Fitting a nanobody to a helical patch on ClpS

How does a binder cover an oily surface when charged side chains lie among the hydrophobic ones? Burying nonpolar groups is favorable, but stripping water from a charge is costly unless it finds a partner. This helical site on the ATP-dependent Clp protease adapter protein ClpS, from a Nitrospirota bacterium, poses that problem.

Target sequence: MAAITLPDTSFETVGGFREDLAPLYNVVFHNDDATTMEFVVFILVSLYQHEIDSAVRLMYEVHSTGAAVVATLPLEVAELKKDQTHAAARSKRYPLTCTIEPA

Starting nanobody (VHH): QVQLQESGGGLVQAGGSLRLSCAASGSIIDSFYMGWYRQAPGKEREFVAAIFLGGFPLYADSVKGRFTISRDNAKNTVYLQMNSLKPEDTAVYYCAVVKLKDGLKIYWGQGTQVTVSS

Predicted starting complex, target first:
């Protein structure tokens, strides 16, 4: 691929994708009185790919302060993660709620 | 406060098995999870496995399928069954108890050496 190094057209090479330039959104978990702490840790590890130590810290932040940013993602991915989080929680009858806001 | 004592470490040939135990003296009723971490010389401590009060386990990717964590609440003891051991598993293995009652607090054992020879 020589086109990127040529002085011709302006275009960005993909290594980092155009997503490196895309607006990012925070996925925010909110505390509630019914979702178990271990379920929150499970979701953070399995769906958001956090290491366990990070997942536990984030879970504790949600519990102690009321909310925490658990991921920062392009809008379409953030919306997918939100929907997946809600679906997993509701399958267990948990009220866990997450929202999306600009980063 | 919680005091933790690991046992079951030792020298084993690659492909072999060991079972680690961690006995707690003191209350673990309010623990969030118990688990195992390991540290090789010159490296940072890394997570190995955890088991939550309800019995749900989590594993590091490097040990999935080879290690099994279990918990005996009546004995205040957690176990790590390590199968198909590799030289890369050589480390000091630390038991940990994580509690949320006092804020997020981690109690550590003294460690047990596991050495896997080829």
């Amino acid at each position: 691929m020589a086109a990127i190094t040529l002085p011709d057209t302006s275009f960005e090479t993909v290594g980092g994708f155009r997503e490196d330039l895309a607006p990012l959104y925070n996925v925010v978990f909110h505390n509630d009185d019914a979702t178990t702490m271990e379920f929150v840790v499970f979701i953070l590890v399995s769906l958001y790919q956090h290491e366990i130590d990070s997942a536990v810290r984030l879970m504790y932040e949600v519990h102690s302060t009321g909310a925490a940013v658990v991921a920062t993602l392009p809008l379409e991915v953030a919306e997918l993660k939100k929907d997946q989080t809600h679906a997993a929680a509701r399958s267990k009858r948990y009220p866990l709620t997450c929202t999306i806001e600009p980063a | 406060q919680v005091q933790l004592q690991e046992s079951g470490g030792g020298l084993v040939q690659a492909g072999g098995s060991l079972r680690l135990s961690c006995a707690a003296s003191g209350s673990i009723i309010d623990s969030f999870y118990m688990g195992w971490y390991r540290q090789a010389p010159g490296k940072e401590r890394e997570f190995v496995a955890a088991i939550f009060l309800g019995g749900f386990p989590l594993y590091a990717d490097s040990v999935k399928g080879r290690f099994t964590i279990s918990r005996d609440n009546a004995k205040n003891t957690v176990y790590l069954q390590m199968n198909s051991l590799k030289p890369e598993d050589t480390a000091v293995y630390y038991c940990a108890v994580v509690k949320l009652k006092d804020g997020l607090k981690i109690y550590w054992g003294q460690g047990t050496q596991v050495t896997v020879s080829s």

Every structure here is computed, and every verdict on binding is inferred from those models rather than measured. Numbering is sequential along each chain, following no antibody scheme. Each trial makes substitutions in the incumbent, the best binder so far.

Q: Binder Phe32 in CDR1 touches target Met37, Glu38, Val41, Val56 and Met59. Binder Gly54 in CDR2 grazes target Glu38, and binder Leu104 in CDR3 lies against target Val56, Arg57 and Tyr60. Would F32L, G54R and L104K together change predicted binding?

A: Yes, it is predicted to be far weaker, and the starting design stays. The variant cannot be placed reliably. Putting lysine near target Arg57 may trade packing for repulsion, but the three effects cannot be separated.

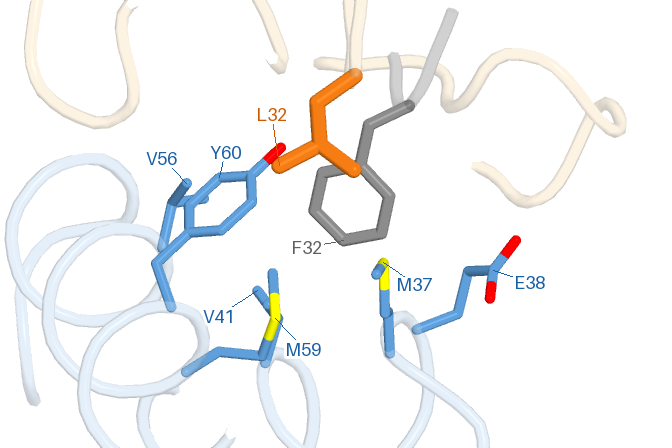
F32L among target Met37, Glu38, Val41, Val56, Met59 and Tyr60, with the old side chain gray, the new one orange and target residues blue. Throughout, dashed lines are the polar contacts of just the one model drawn; the text counts only contacts that most of the models share.

Q: Binder Leu53 brushes target Glu38, binder Leu100 rests on target Met37, Met59 and Tyr60, and binder Ile106 has no lasting contact. Does the L53E, L100V, I106R variant represent an improvement?

A: Yes, a predicted improvement, and it becomes the incumbent. Binder Glu53 has no regular partner, binder Val100 keeps target Met37 and Tyr60, and binder Arg106 forms a salt bridge with target Asp53. That charge pair plausibly helps, though it is not tested alone.

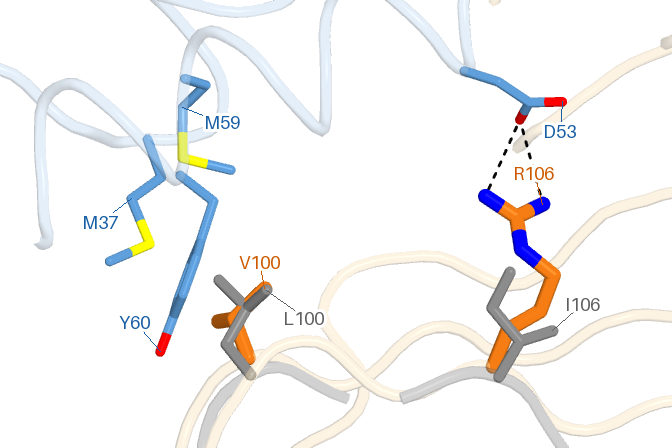
L100V and I106R with target Met37, Asp53, Met59 and Tyr60.

Q: Binder Phe52 in CDR2 sits against target Glu38 and Val41. Does F52Y make a better or a worse binder?

A: A far worse one in the prediction, with no dependable docking, so Phe52 stays. Tyrosine adds only a hydroxyl, which suggests that this spot lacks either the room or a hydrogen-bond partner for it.

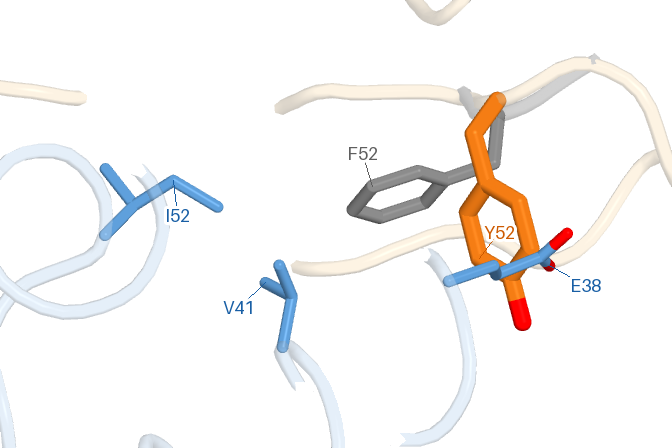
F52Y laid onto the earlier design's pose, with target Glu38, Val41 and Ile52.

Q: Binder Phe52 touches target Glu38 and Val41, binder Phe56 meets target Phe42, and binder Arg106 pairs with target Asp53. Would F52R, F56R and R106Y leave the nanobody binding any differently?

A: Yes, far more weakly by prediction, and the incumbent holds. No trustworthy complex emerges. Two rings give way to charges beside hydrophobic target residues while the partner for target Asp53 loses its charge, and any of these could contribute.

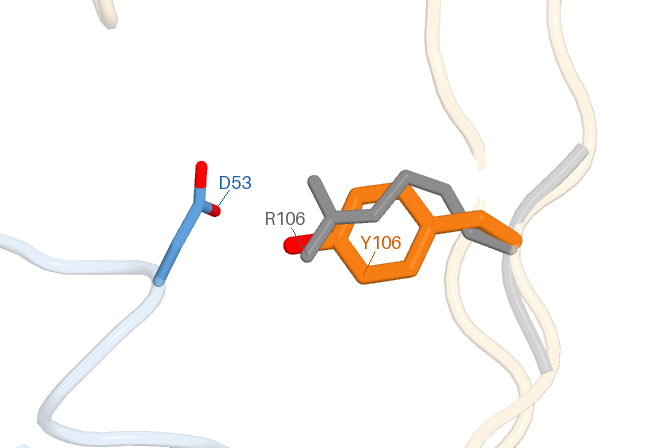
R106Y overlaid on the earlier design's pose, beside target Asp53.

Q: Binder Phe32 spans the patch around target Met37 and Val56, while binder Leu58 touches target Ile52. Is F32P with L58V an improvement?

A: No, a large predicted regression, and both are dropped. The binding geometry is uncertain. Proline may distort CDR1 by restricting its backbone, and the shorter valine may fail to reach target Ile52.

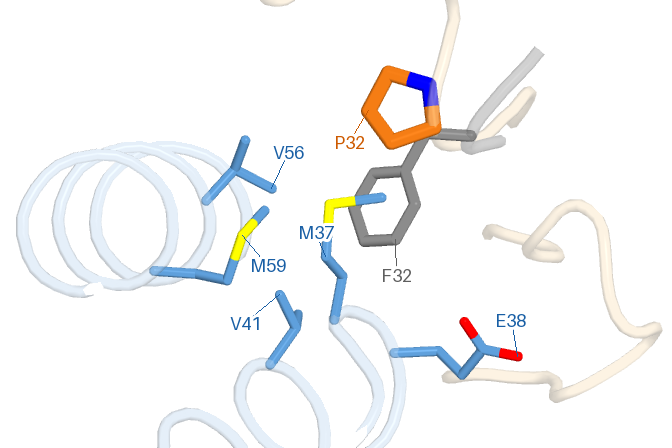
F32P with target Met37, Glu38, Val41, Val56 and Met59.

Q: Binder Phe56 leans on target Phe42. Is the binder better or worse with F56L?

A: Neither; predicted binding stays comparable, and the incumbent remains. Binder Leu56 still meets target Phe42, so this contact apparently does not require two aromatic rings.

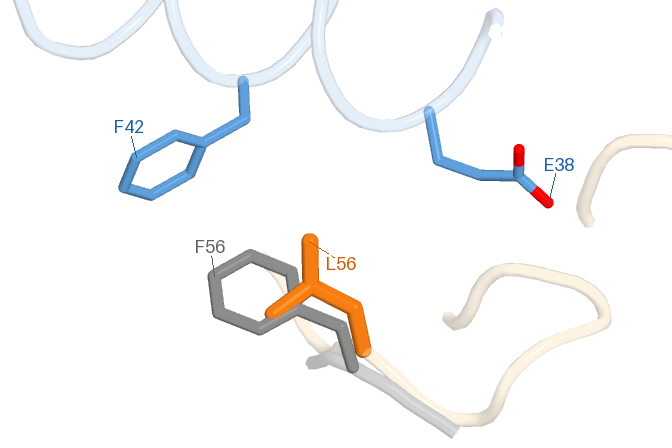
F56L beside target Glu38 and Phe42.

Q: Binder Val100 contacts target Met37 and Tyr60, and binder Arg106 bridges to target Asp53. Would V100W and R106N alter binding?

A: Yes, modelled binding is far weaker, and neither is kept. Neither new side chain holds a contact, and binder Phe32 loses target Glu38. Tryptophan may be too bulky here, and short, neutral asparagine cannot form a salt bridge. Their shares of the loss are unknown.

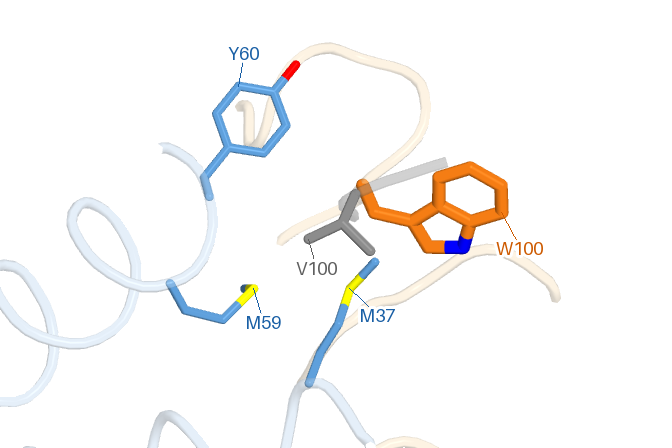
V100W with target Met37, Met59 and Tyr60.

Q: Binder Phe56 touches target Phe42, and binder Val100 touches target Met37 and Tyr60. Do F56I and V100L improve on the incumbent?

A: No, they give a predicted regression and are discarded. Binder Ile56 meets target Glu38 instead, leaving target Phe42 to binder Leu58. Binder Leu100 keeps valine's partners, while framework Tyr37 stops pressing against target Asp53. The altered side-chain shapes may shift how the nanobody sits.

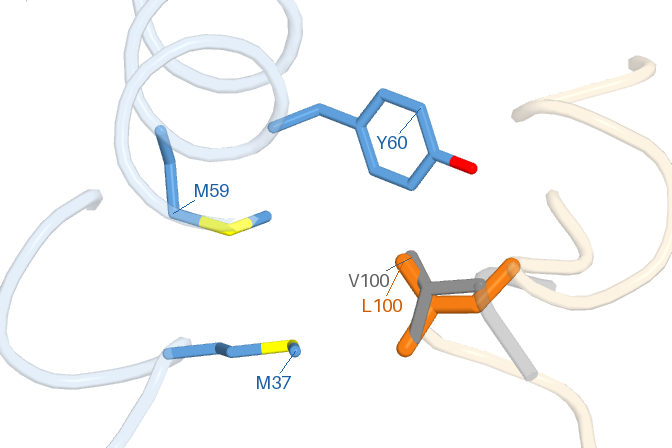
V100L with target Met37, Met59 and Tyr60.

Q: Binder Phe32 reaches target Met37, Glu38, Val41, Val56 and Met59. Does F32L alone yield a better or a worse binder?

A: A better one, as predicted by the model, and it becomes the incumbent. Binder Leu32 retains only target Met37 and Val56, so the contacts do not explain the gain, although a smaller side chain may settle more comfortably. The first trial's loss therefore probably reflects its other substitutions or its different background.

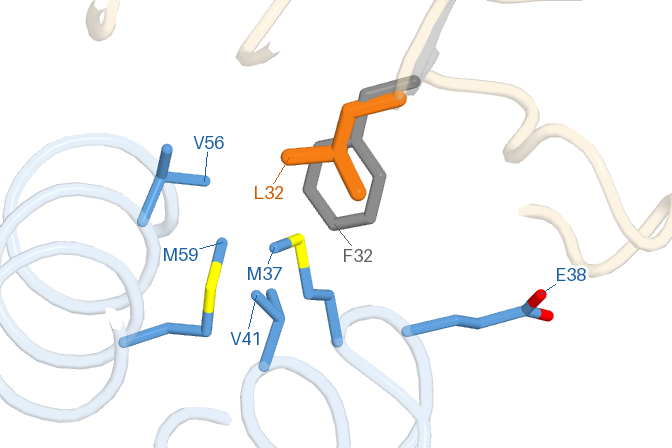
F32L with target Met37, Glu38, Val41, Val56 and Met59.

Q: Binder Phe56 now lies against both Glu38 and Phe42 of the target. Would F56L make a difference in this setting?

A: No, essentially none in predicted binding, so the incumbent stays. Binder Leu56 keeps both partners, although binder Leu58 loses target Ile52. Leucine again seems an adequate substitute for the ring.

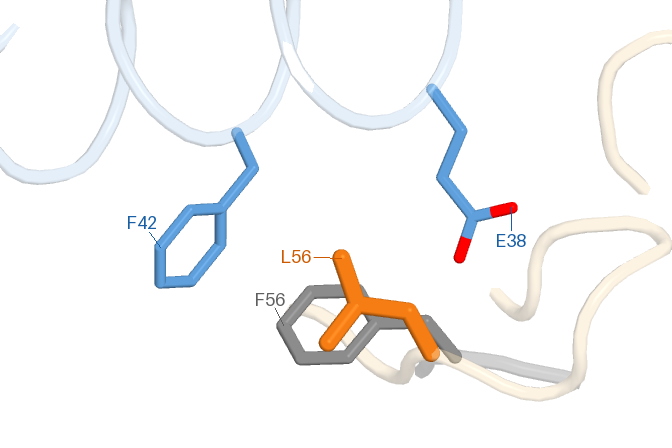
F56L with target Glu38 and Phe42.

Q: Binder Phe52 contacts target Glu38, Val41 and Ile52. In CDR3, Val100 meets target Met37 and Tyr60, and binder Leu104 meets target Val56, Arg57 and Tyr60. Does combining F52R, V100P and L104W improve binding?

A: No, the predicted regression is large, and all three are rejected. No reliable arrangement is found. A buried charge, a loop constrained by proline and crowding by tryptophan are all possible causes.

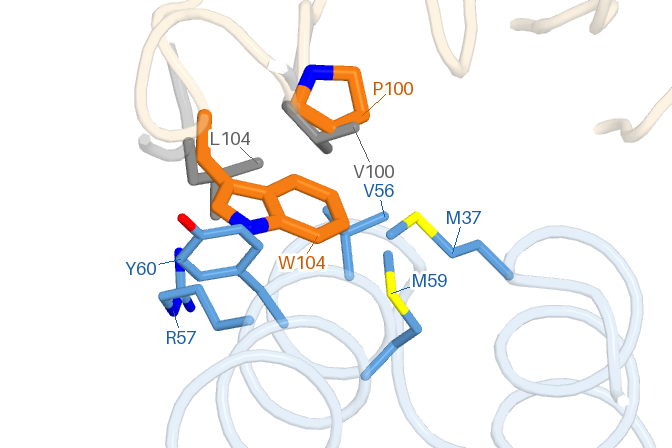
L104W and V100P laid onto the earlier design's pose, with target Met37, Val56, Arg57, Met59 and Tyr60.

Q: Binder Phe56 touches target Glu38 and Phe42, while its CDR2 neighbor Pro57 has no persistent contact. Do F56L and P57I make a better or a worse binder?

A: A far better one by prediction, and both enter the incumbent. Binder Leu56 keeps its partners and adds a backbone hydrogen bond to target Glu38, while binder Gly103 gains one to target Tyr60. Binder Ile57 still has no steady partner. Since F56L alone changes little, P57I appears decisive, by itself or together with leucine, perhaps because removing proline lets CDR2 adjust its backbone.

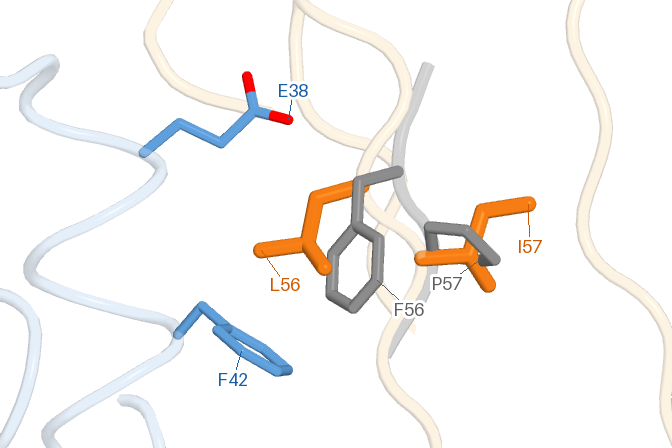
F56L and P57I with target Glu38 and Phe42.

Q: Binder Glu53 only skims target Glu38. Would E53Y change how the nanobody binds?

A: No, computed binding is essentially unchanged, and Glu53 stays. Binder Tyr53 makes the same glancing contact, so the position is probably too peripheral for this change of charge and size to matter.

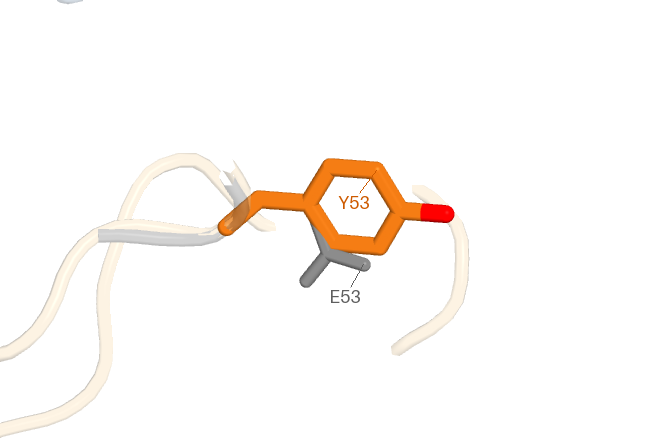
E53Y, with no target residue close enough to draw.

Q: Binder Ile28 and Ser31 in CDR1 and Lys101 in CDR3 have no sustained target contact. Do I28L, S31L and K101R represent an improvement?

A: No; predicted binding is neither better nor worse, and the incumbent holds. None of the new residues engages the target, although binder Leu32 picks up target Met59. Extra hydrophobic surface presumably offers little without something to cover.

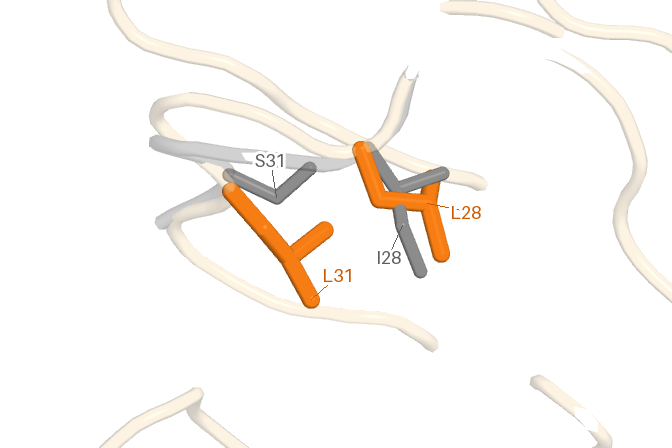
I28L and S31L, with no target residue near enough to show.

Q: Binder Ala50 grazes target Ile52, binder Gly103 makes a backbone hydrogen bond to target Tyr60, and binder Leu104 covers target Val56, Arg57 and Tyr60. Is the binder better or worse with A50F, G103P and L104I?

A: Far worse in the model, so none is retained. Binder Phe50 presses on target Ile52, and binder Pro103 exchanges the hydrogen bond for contact with target Val56, Met59 and Tyr60. Binder Ile104 keeps only target Arg57. Target Val56 gains binder Tyr33 but loses binder Leu32, while binder Leu58 and Val100 lose target Ile52 and Tyr60, respectively. The added bulk seems to displace a better fit, and proline has no backbone NH to donate.

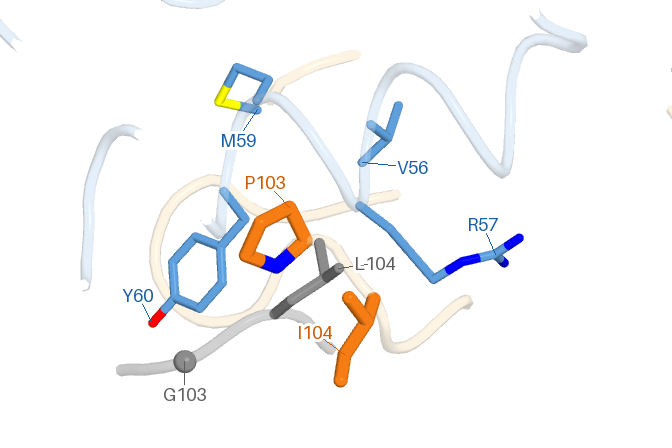
L104I and G103P with target Val56, Arg57, Met59 and Tyr60.

Q: Binder Phe52 rests against target Glu38, Val41 and Ile52. Would F52L leave binding any different?

A: Yes, it is predicted to be weaker, and Phe52 remains. Binder Leu52 keeps target Glu38 and Val41 but misses target Ile52. The backbone hydrogen bonds of binder Leu56 and Gly103 disappear, as does the packing of binder Tyr37 against target Asp53. Binder Leu32 gains target Met37 and Glu38, and binder Glu53 gains a backbone hydrogen bond to the latter, apparently without compensating. The ring's reach probably helps seat the wider interface.

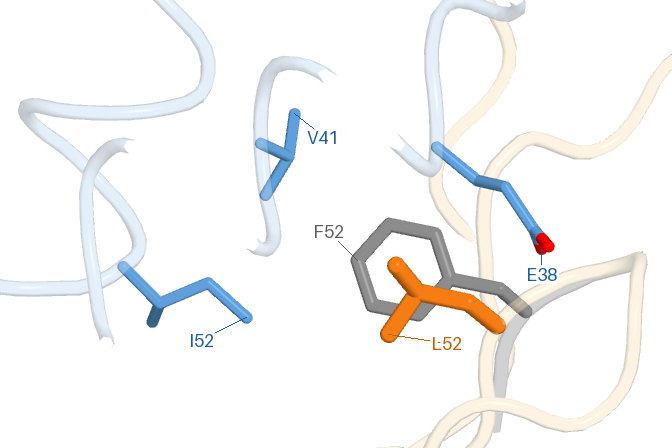
F52L with target Glu38, Val41 and Ile52.

Q: Binder Tyr33 in CDR1 lies on target Ile52. Is Y33I an improvement?

A: No, a large predicted regression, and Tyr33 stays. Binder Ile33 meets target Val56 instead, binder Leu32 loses that residue, and binder Val100 and Gly103 both lose their links to target Tyr60. Tyrosine may therefore help position CDR1 and CDR3 together.

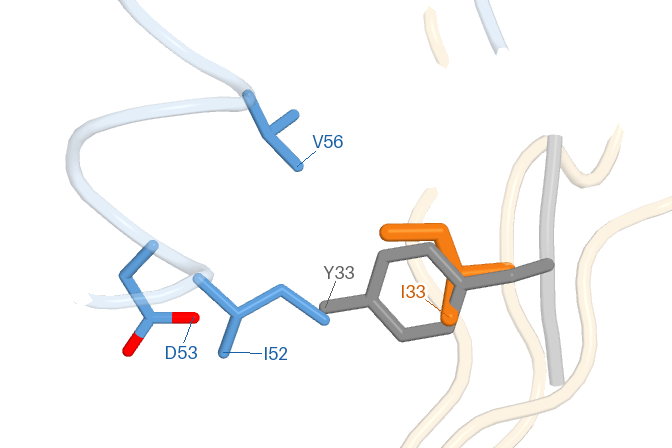
Y33I with target Ile52, Asp53 and Val56.

Q: Binder Tyr33 touches target Ile52, and binder Leu58 touches target Val45 and Ile52. Do Y33F and L58Y produce a better or a worse binder?

A: A far worse one by prediction, and the incumbent stands. Binder Phe33 merely brushes target Val56, while binder Tyr58 keeps leucine's partners. The missing hydroxyl at 33 or the larger, more polar ring at 58 could be responsible, and this trial cannot distinguish them.

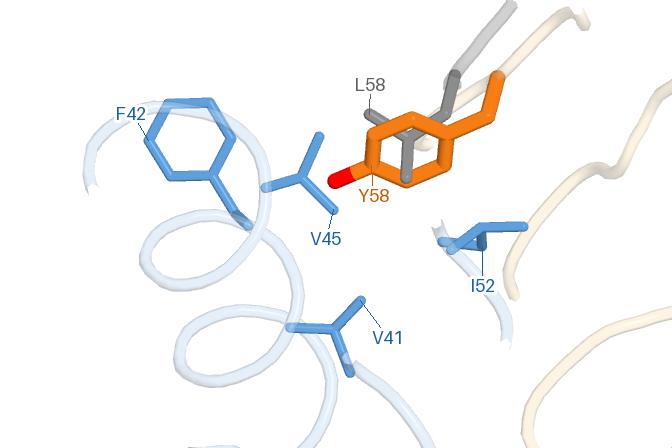
L58Y with target Val41, Phe42, Val45 and Ile52.

The best design overall carries F32L, L53E, F56L, P57I, L100V and I106R. Its interface is modelled with confidence, and it is predicted to bind far better than the starting nanobody.

Final sequence: QVQLQESGGGLVQAGGSLRLSCAASGSIIDSLYMGWYRQAPGKEREFVAAIFEGGLILYADSVKGRFTISRDNAKNTVYLQMNSLKPEDTAVYYCAVVKVKDGLKRYWGQGTQVTVSS

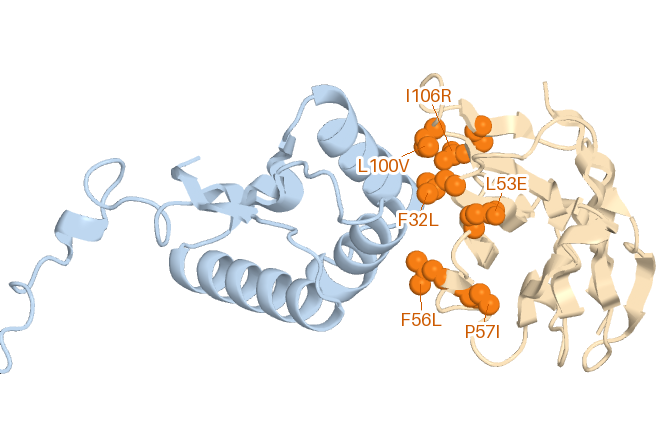
The whole final complex, with the target pale blue, the binder pale orange and side chains that differ from the start as orange spheres.

The predictions favor closely fitted hydrophobic side chains accompanied by specific polar partners. Binder Phe52 covers target Glu38, Val41 and Ile52, and binder Tyr33, Phe47 and Leu58 also gather around that isoleucine. Single substitutions support keeping phenylalanine at 52 and tyrosine at 33. Elsewhere, moderate aliphatic residues suit the models: binder Leu32 against target Val56, binder Leu56 against target Phe42, and binder Val100 and Leu104 around target Tyr60.

Among the polar groups, the favored design meets target Asp53 with binder Arg106 and Tyr37. It makes backbone hydrogen bonds from binder Gly54 and Leu56 to target Glu38, and from binder Gly103 to target Tyr60. Next to binder Leu56, isoleucine is preferred to proline at 57 despite making no steady contact.

The predictions argue against tyrosine or leucine at binder position 52 and isoleucine at 33. With less certainty, because these substitutions come in combinations, they also discourage positive charges at 52, 54, 56 and 104, proline at 32, 100 and 103, large rings at 50, 58, 100 and 104, and giving up the arginine at 106.